# A minibinder against an autophagy-related protein from Oikopleura dioica

The surface covered by the binder combined two hydrophobic patches, one on either side of a β-strand, with a rim rich in charged side chains. It belonged to an autophagy-related protein from Oikopleura dioica, and the binder was a helical miniprotein of 80 residues. All structures and binding effects described here were computational predictions, with no experimental measurements behind them.

Target sequence: MSSTDELAKFNSLTKDERVMSSGRIRAKYPSKVPIVLHRSAGNTAVPELSRFRYLVPVDLRVSELITVIRRNIKDSEFDESKSLFLIINNSVMPSSSQTVAELDQLYKNEDGFLYMNYSGENTFGA

Starting binder sequence: DEEEDDEDLTEEEKAKRERTLAMMERLGSLFTEEEKRSDDGKKVKRLLAKLKKSPKGFKKELKELGKALFRILFPPFPDD

Predicted starting complex, target first:
């Protein structure tokens, strides 16, 4: 079944339900951070990941996260010569040396998830 | 004279590959003990060892390593 069905289910949860979900997960996996990661709206040049919720190590660096995403969504036209950008809360581009733990401390949503988007280079000439 | 792969890559490309491999090795160091014992964890260990021994244009192996790292670092969300 598709990630569209899972996203719709997640979006239908109330804030309280998301808080309970993230709180339970954080208690069970204290060395990990629950993230919501999806493609930026309007960026059709980059394939979407099959899932959007992930549990990642606190010590993971932004540069490493980008590299792993890049290697996993790569197709014949998306290669090393093209940029992949990570955006937090649709507004902040983190430094490549920051860890997920630092991002979580700074940008964790009120519902307990850390929200991220990825974007490719070919939406604009900028 | 087994430098065919080195001659196929510029010095810049070799340095980039080494940096990528070092990063992927560090990623492996972030695994829990349970993750290390998984099928994907074993695959990561094997691929890192192979790629470190011979940096010869192992494009397929690098892609496979990236996918295995992704599956371990980004597992299915556990409340499903």
């Amino acid at each position: 079944m598709s990630s569209t069905d899972e996203l719709a289910k997640f979006n239908s949860l109330t804030k309280d339900e998301r808080v309970m979900s993230s709180g339970r997960i954080r208690a069970k996996y204290p060395s990990k951070v629950p993230i919501v990661l999806h493609r930026s709206a309007g960026n059709t040049a980059v394939p979407e990941l099959s899932r959007f919720r992930y549990l990642v190590p606190v010590d993971l660096r932004v540069s490493e996260l980008i590299t792993v995403i890049r290697r996993n969504i790569k197709d014949s036209e998306f290669d090393e010569s093209k940029s992949l950008f990570l955006i937090i809360n649709n507004s902040v581009m983190p430094s490549s040396s920051q860890t997920v733990a630092e991002l979580d401390q700074l940008y964790k949503n009120e519902d307990g998830f850390l929200y991220m988007n990825y974007s490719g280079e070919n939406t604009f000439g900028a | 004279d087994e430098e065919e792969d080195d001659e196929d890559l510029t010095e810049e490309e070799k340095a980039k590959r080494e940096r990528t491999l070092a990063m992927m090795e560090r990623l492996g160091s972030l695994f829990t003990e349970e993750e290390k014992r998984s099928d994907d964890g074993k695959k990561v260990k094997r691929l890192l060892a192979k790629l470190k021994k011979s940096p010869k244009g192992f494009k397929k192996e690098l892609k496979e390593l990236g996918k295995a790292l992704f599956r371990i670092l980004f597992p299915p969300f556990p409340d499903d």

At the outset, the binder's first helix lay across target Asp59 to Arg71. Binder Phe70 and Phe74 occupied the patch around target Tyr54 and Val68, while Phe77, in the binder's tail, filled the patch around target Ile25 and Phe113. Each variant was made from the current lead, the best design up to that point, and compared with it.

## M23K and L73Y

With M23K and L73Y together, predicted affinity fell. Binder Met23 had rested against target Ser63, Glu64 and Thr67, whereas lysine found no lasting partner. Tyr73 kept leucine's contact with target Pro57 and added Leu60, but binder Arg26 lost its hydrogen bond to target Asp59. Either mutation could have been responsible, and neither was kept.

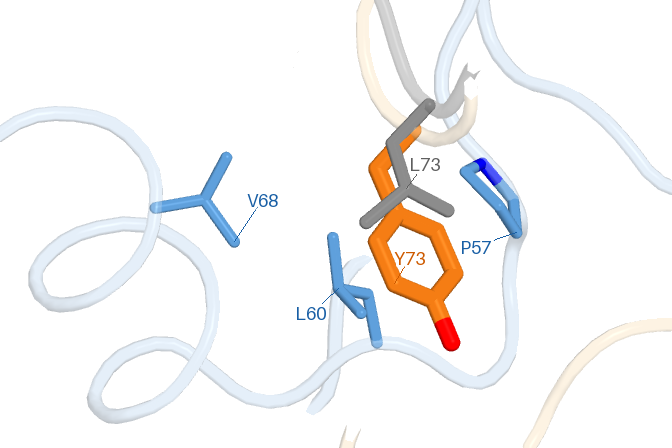
L73Y near target Pro57, Leu60 and Val68, with the old side chain in gray, the new one in orange and target residues in blue. Only one of the repeated predictions is pictured each time, with dashes for its possible hydrogen bonds; the text counts only contacts that most of the models share.

## F77L

F77L left computed binding essentially unchanged. In the tail, leucine retained all of phenylalanine's partners (target Ile25, Pro34, Arg53, Tyr54 and Phe113) and added Leu55. This pocket apparently accepted an aliphatic group as readily as a ring. Phe77 stayed.

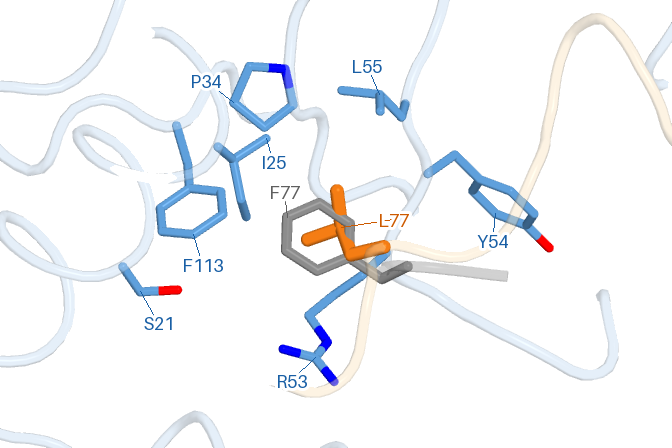
F77L among target Ile25, Pro34, Tyr54, Leu55 and Phe113.

## R26E

The modelled interaction got weaker with R26E. From the first helix, binder Arg26 had formed a salt bridge with target Glu64 and a hydrogen bond to the Asp59 backbone, despite lying near the positive Arg61. Glutamate reversed the arrangement, pairing with Arg61 but facing the like charge of Glu64. It also lost the hydrogen bond, which probably made the exchange a poor one.

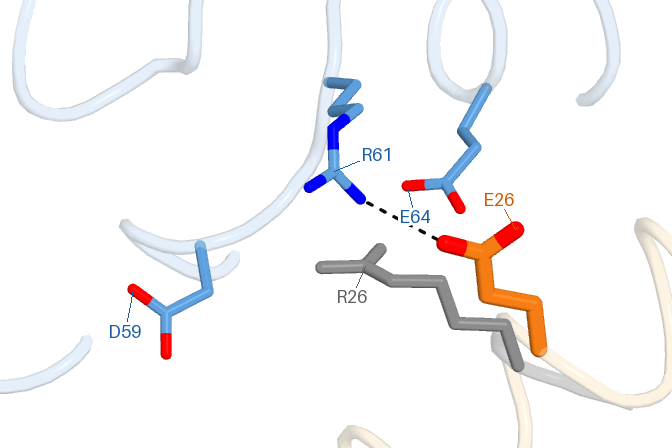
R26E beside target Asp59, Arg61 and Glu64.

## R26V

R26V was also predicted to diminish binding. Short, uncharged valine only grazed target Glu64 and replaced neither of arginine's polar bonds. Removing the repulsion with target Arg61 did not seem to compensate, so Arg26 remained.

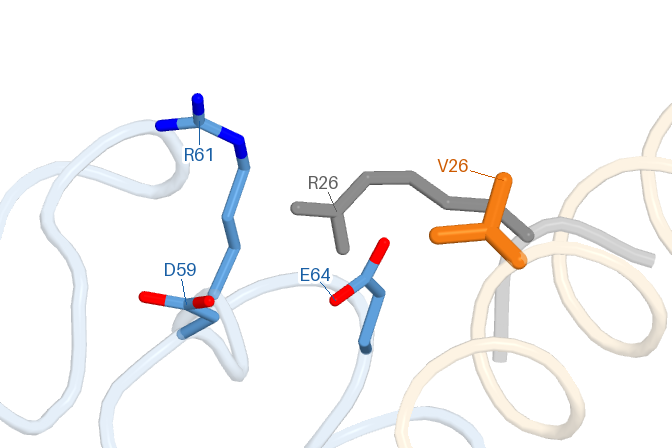
R26V with target Asp59, Arg61 and Glu64.

## F74M

Predicted affinity rose with F74M. Just beyond the binder's fourth helix, methionine preserved phenylalanine's contacts with target Tyr54, Val56, Leu65 and Ile69 and also reached Val68. The neighbouring binder Pro75 gained a backbone hydrogen bond with target Leu55, although the one from position 74 to target Arg51 was absent in this model. A flexible side chain may have helped the tail settle against the strand. This variant became the current lead.

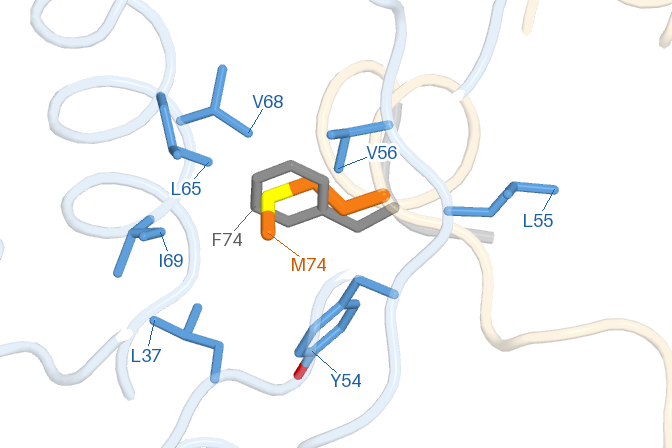
F74M among target Tyr54, Val56, Leu65, Val68 and Ile69.

## R26Y and L30T

The combination of R26Y and L30T was inferior by the score. Tyr26 hardly met target Glu64, and Thr30 gave up the contacts that leucine had made with target Asp59 and Leu60. Two anchors of the first helix thus disappeared at once, leaving their separate costs unknown. The pair was discarded.

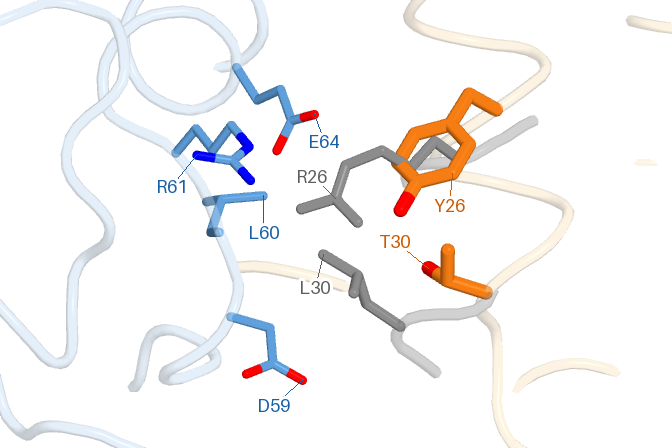
R26Y and L30T opposite target Asp59, Leu60, Arg61 and Glu64.

## L27F

Computed binding went down with L27F. Leu27, in the binder's first helix, had packed against target Glu64, and phenylalanine extended this to Leu60 and Val68. The added contacts did not explain the decline; possibly the rigid ring was awkward to accommodate between the helices.

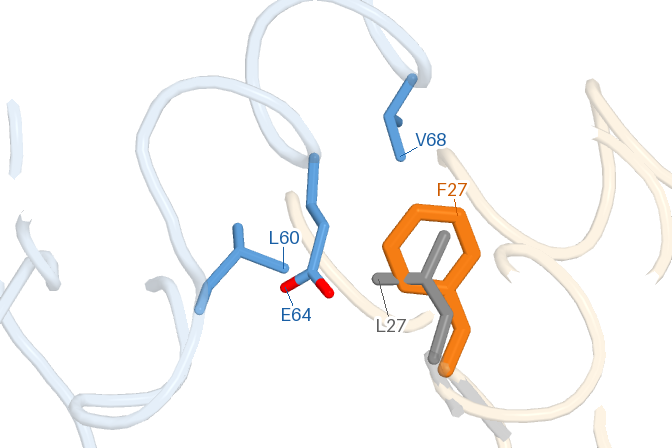
L27F facing target Leu60, Glu64 and Val68.

## L27Y

L27Y likewise lowered predicted affinity. Tyrosine touched the same three target residues and hydrogen-bonded to the Glu64 backbone, while binder Arg26 lost contact with target Arg61. Both aromatic replacements suggested that this position suited a smaller side chain, and Leu27 was retained.

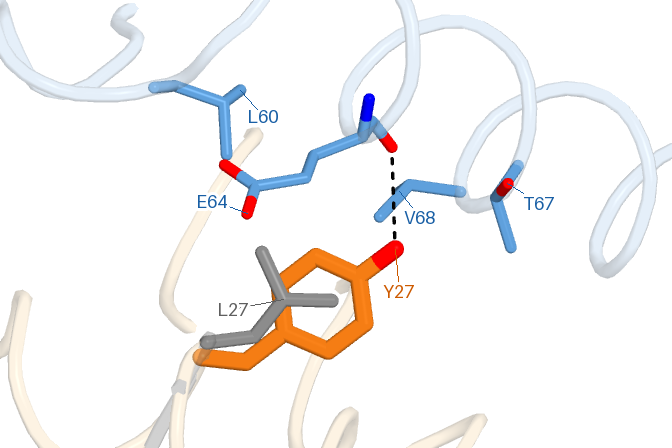
L27Y near target Leu60, Glu64, Thr67 and Val68.

## D79N

D79N was predicted to boost binding. Near the end of the tail, aspartate had only brushed target Arg53. Asparagine hydrogen-bonded to the backbone of target Glu6, used its own backbone to bond with Lys9, and packed against Lys9, Phe10 and Arg53. Binder Phe77 also gained a backbone hydrogen bond to Arg53. Unlike a carboxylate, an amide can donate hydrogen bonds, which plausibly helped near the acidic Glu6. The mutation was carried forward.

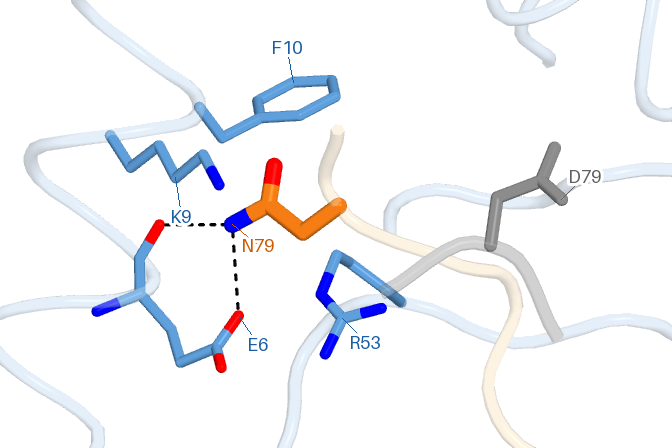
D79N with target Glu6, Lys9, Phe10 and Arg53, the old binder superimposed on the new pose.

## P76V and N79Y

Together, P76V and N79Y made no appreciable difference to predicted affinity. Val76 added target Arg53 and Tyr54 to proline's contact with Arg51, whereas Tyr79 lost asparagine's hydrogen bonds and touched only Arg53. Gains and losses may have cancelled, and the current lead stood.

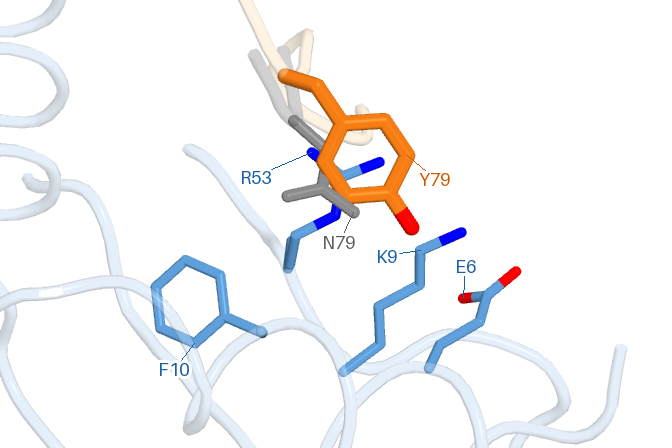
N79Y beside target Glu6, Lys9, Phe10 and Arg53.

## E35W

Predicted affinity fell sharply with E35W. Glu35, in the binder's second helix, had formed a salt bridge with target Lys32; tryptophan made no persistent contact with the target. Elsewhere, binder Leu30 lost target Asp59, and the tail's hydrogen bonds were rearranged. A bulky hydrophobic ring seemed ill suited to this charged position.

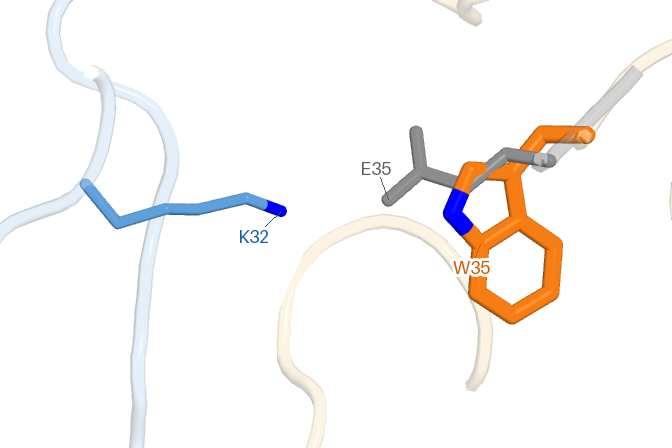
E35W near target Lys32.

## E35Q

E35Q also weakened the modelled interaction, though less severely. Glutamine, similar in size to glutamate but neutral, scarcely touched target Lys32, and similar shifts appeared at binder Leu30 and in the tail. The two variants together implied that the negative charge mattered, and Glu35 was kept.

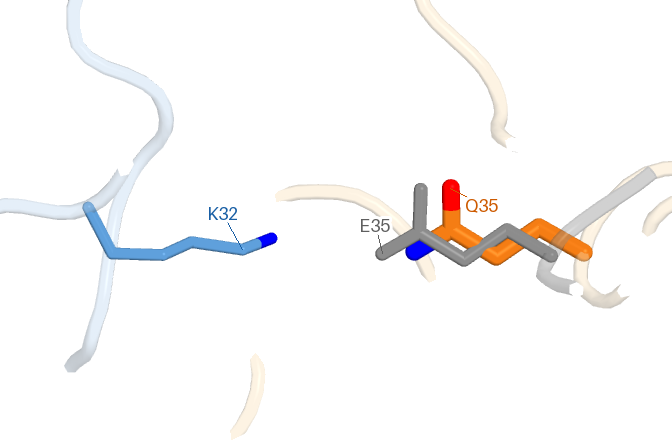
E35Q near target Lys32.

## L62Q

L62Q proved superior by the score. Leu62, in the binder's fourth helix, had made no regular target contact, and glutamine merely skimmed target Arg71. The contacts offered little explanation, although a polar side chain may have been more comfortable at the interface's edge. This variant became the current lead.

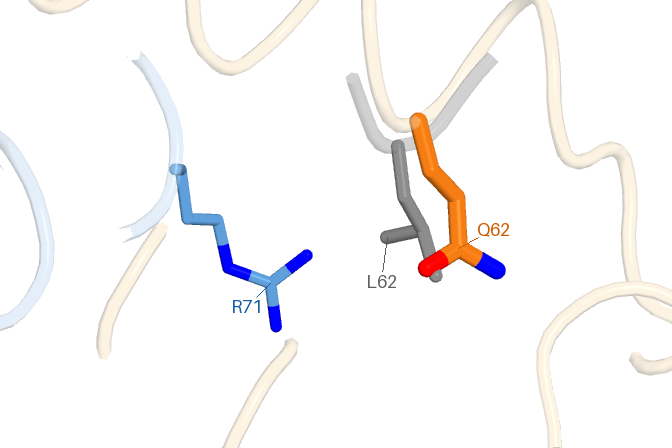
L62Q with target Arg71.

## N79L and D80T

Computed binding held level with N79L and D80T. In the current lead's model, Asn79 now only brushed target Arg24 and Arg53, a sign that the tail's end was loosely placed. Leu79 packed against target Lys9, Phe10 and Arg53 and made a backbone hydrogen bond to Ser21. Thr80 traded aspartate's salt bridge with Arg53 for a backbone hydrogen bond to Arg24. Neither mutation was adopted.

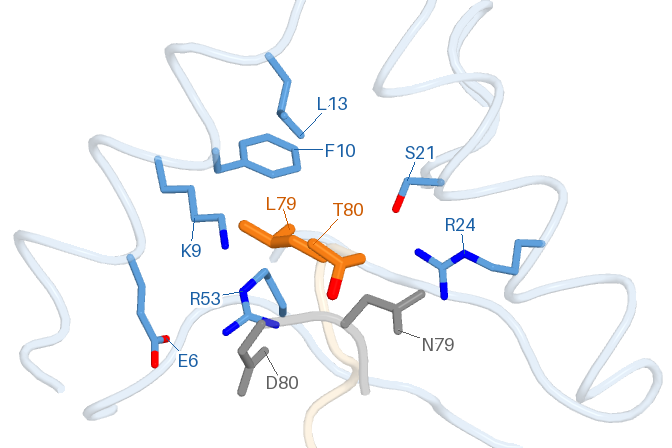
N79L and D80T among target Lys9, Phe10, Ser21, Arg24 and Arg53.

## L51I and G66D

The modelled interaction got stronger with L51I and G66D. Position 51, in the binder's third helix, stayed clear of the target with either residue. In the fourth helix, Gly66 had barely reached target Arg71, whereas aspartate packed against it, formed a salt bridge with it and made a backbone hydrogen bond to Asn72. The new charge pair was the likelier cause, but neither mutation was tested alone. Both were carried forward.

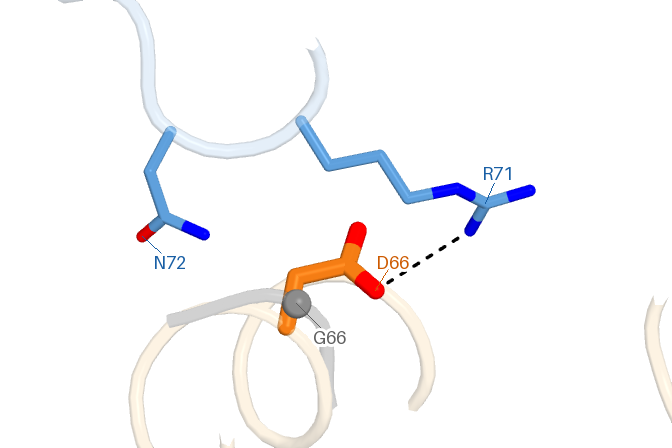
G66D beside target Arg71 and Asn72.

## M74F and P75K

M74F with P75K scored about the same as the current lead. The restored phenylalanine kept methionine's hydrophobic partners and added target Leu37. Lys75 preserved proline's backbone hydrogen bond with target Leu55 and reached Tyr29, while binder Phe77 lost contact with target Phe10 and Tyr54. The pocket therefore appeared to tolerate either residue at 74 in this setting. Met74 and Pro75 remained.

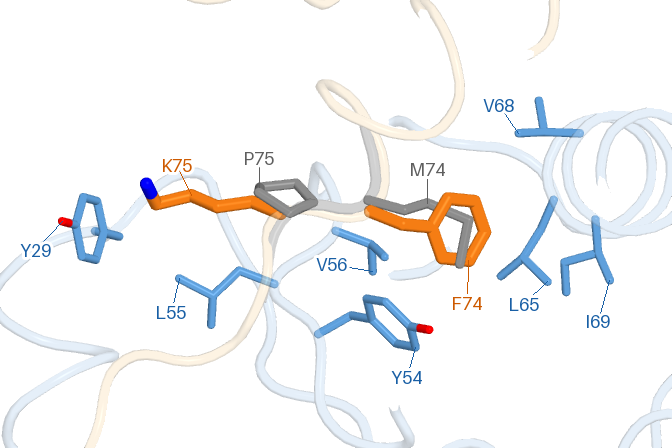
M74F and P75K with target Tyr29, Tyr54, Leu55, Val56, Leu65, Val68 and Ile69.

## D80M

D80M had no clear effect on predicted affinity. The binder's terminal aspartate, in this model, had made a backbone hydrogen bond to target Arg24; methionine only grazed target Lys9, Leu13, Ser21 and Arg24. The side chain here seemed to matter little, and Asp80 stayed.

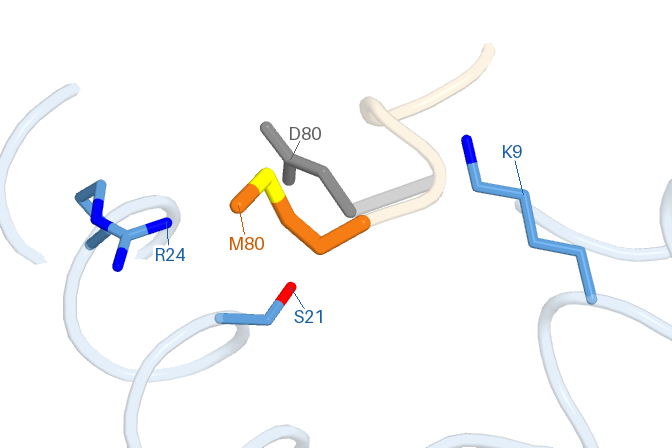
D80M near target Lys9, Ser21 and Arg24.

## The resulting design

The best design carried L51I, L62Q, G66D, F74M and D79N. It was far superior to the starting binder by the score, and its interface was predicted with confidence.

Final binder sequence: DEEEDDEDLTEEEKAKRERTLAMMERLGSLFTEEEKRSDDGKKVKRLLAKIKKSPKGFKKEQKELDKALFRILMPPFPND

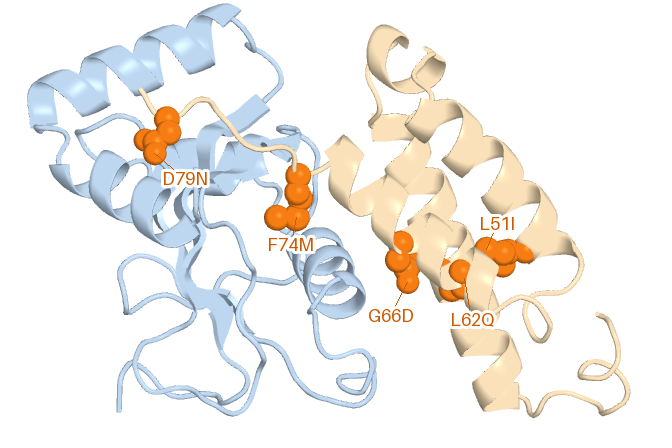
The whole final complex, with the target in pale blue, the binder in pale orange and side chains differing from the start as orange spheres.

## What the predictions favored

The predictions favored a hydrophobic centre: binder Phe70 against target Tyr54 and Val68, methionine at 74 near target Val56, Leu65 and Ile69 (phenylalanine matched it when paired with Lys75), and phenylalanine or leucine at 77 against target Ile25, Pro34 and Phe113. Between the two pockets, the backbone at binder position 75 bonded to target Leu55.

Around the rim they favored complementary charges, with binder Arg26 facing target Glu64, Glu35 facing Lys32 and, probably, Asp66 facing Arg71. Glutamine was preferred to leucine at binder position 62 and asparagine to aspartate at 79, although the tail's end tolerated several changes.

The changes to avoid, by these predictions, were replacing Arg26, removing the charge at 35 and placing an aromatic ring at 27. Binder Met23, Leu30 and Leu73 seemed worth preserving, although they were altered only in paired mutations.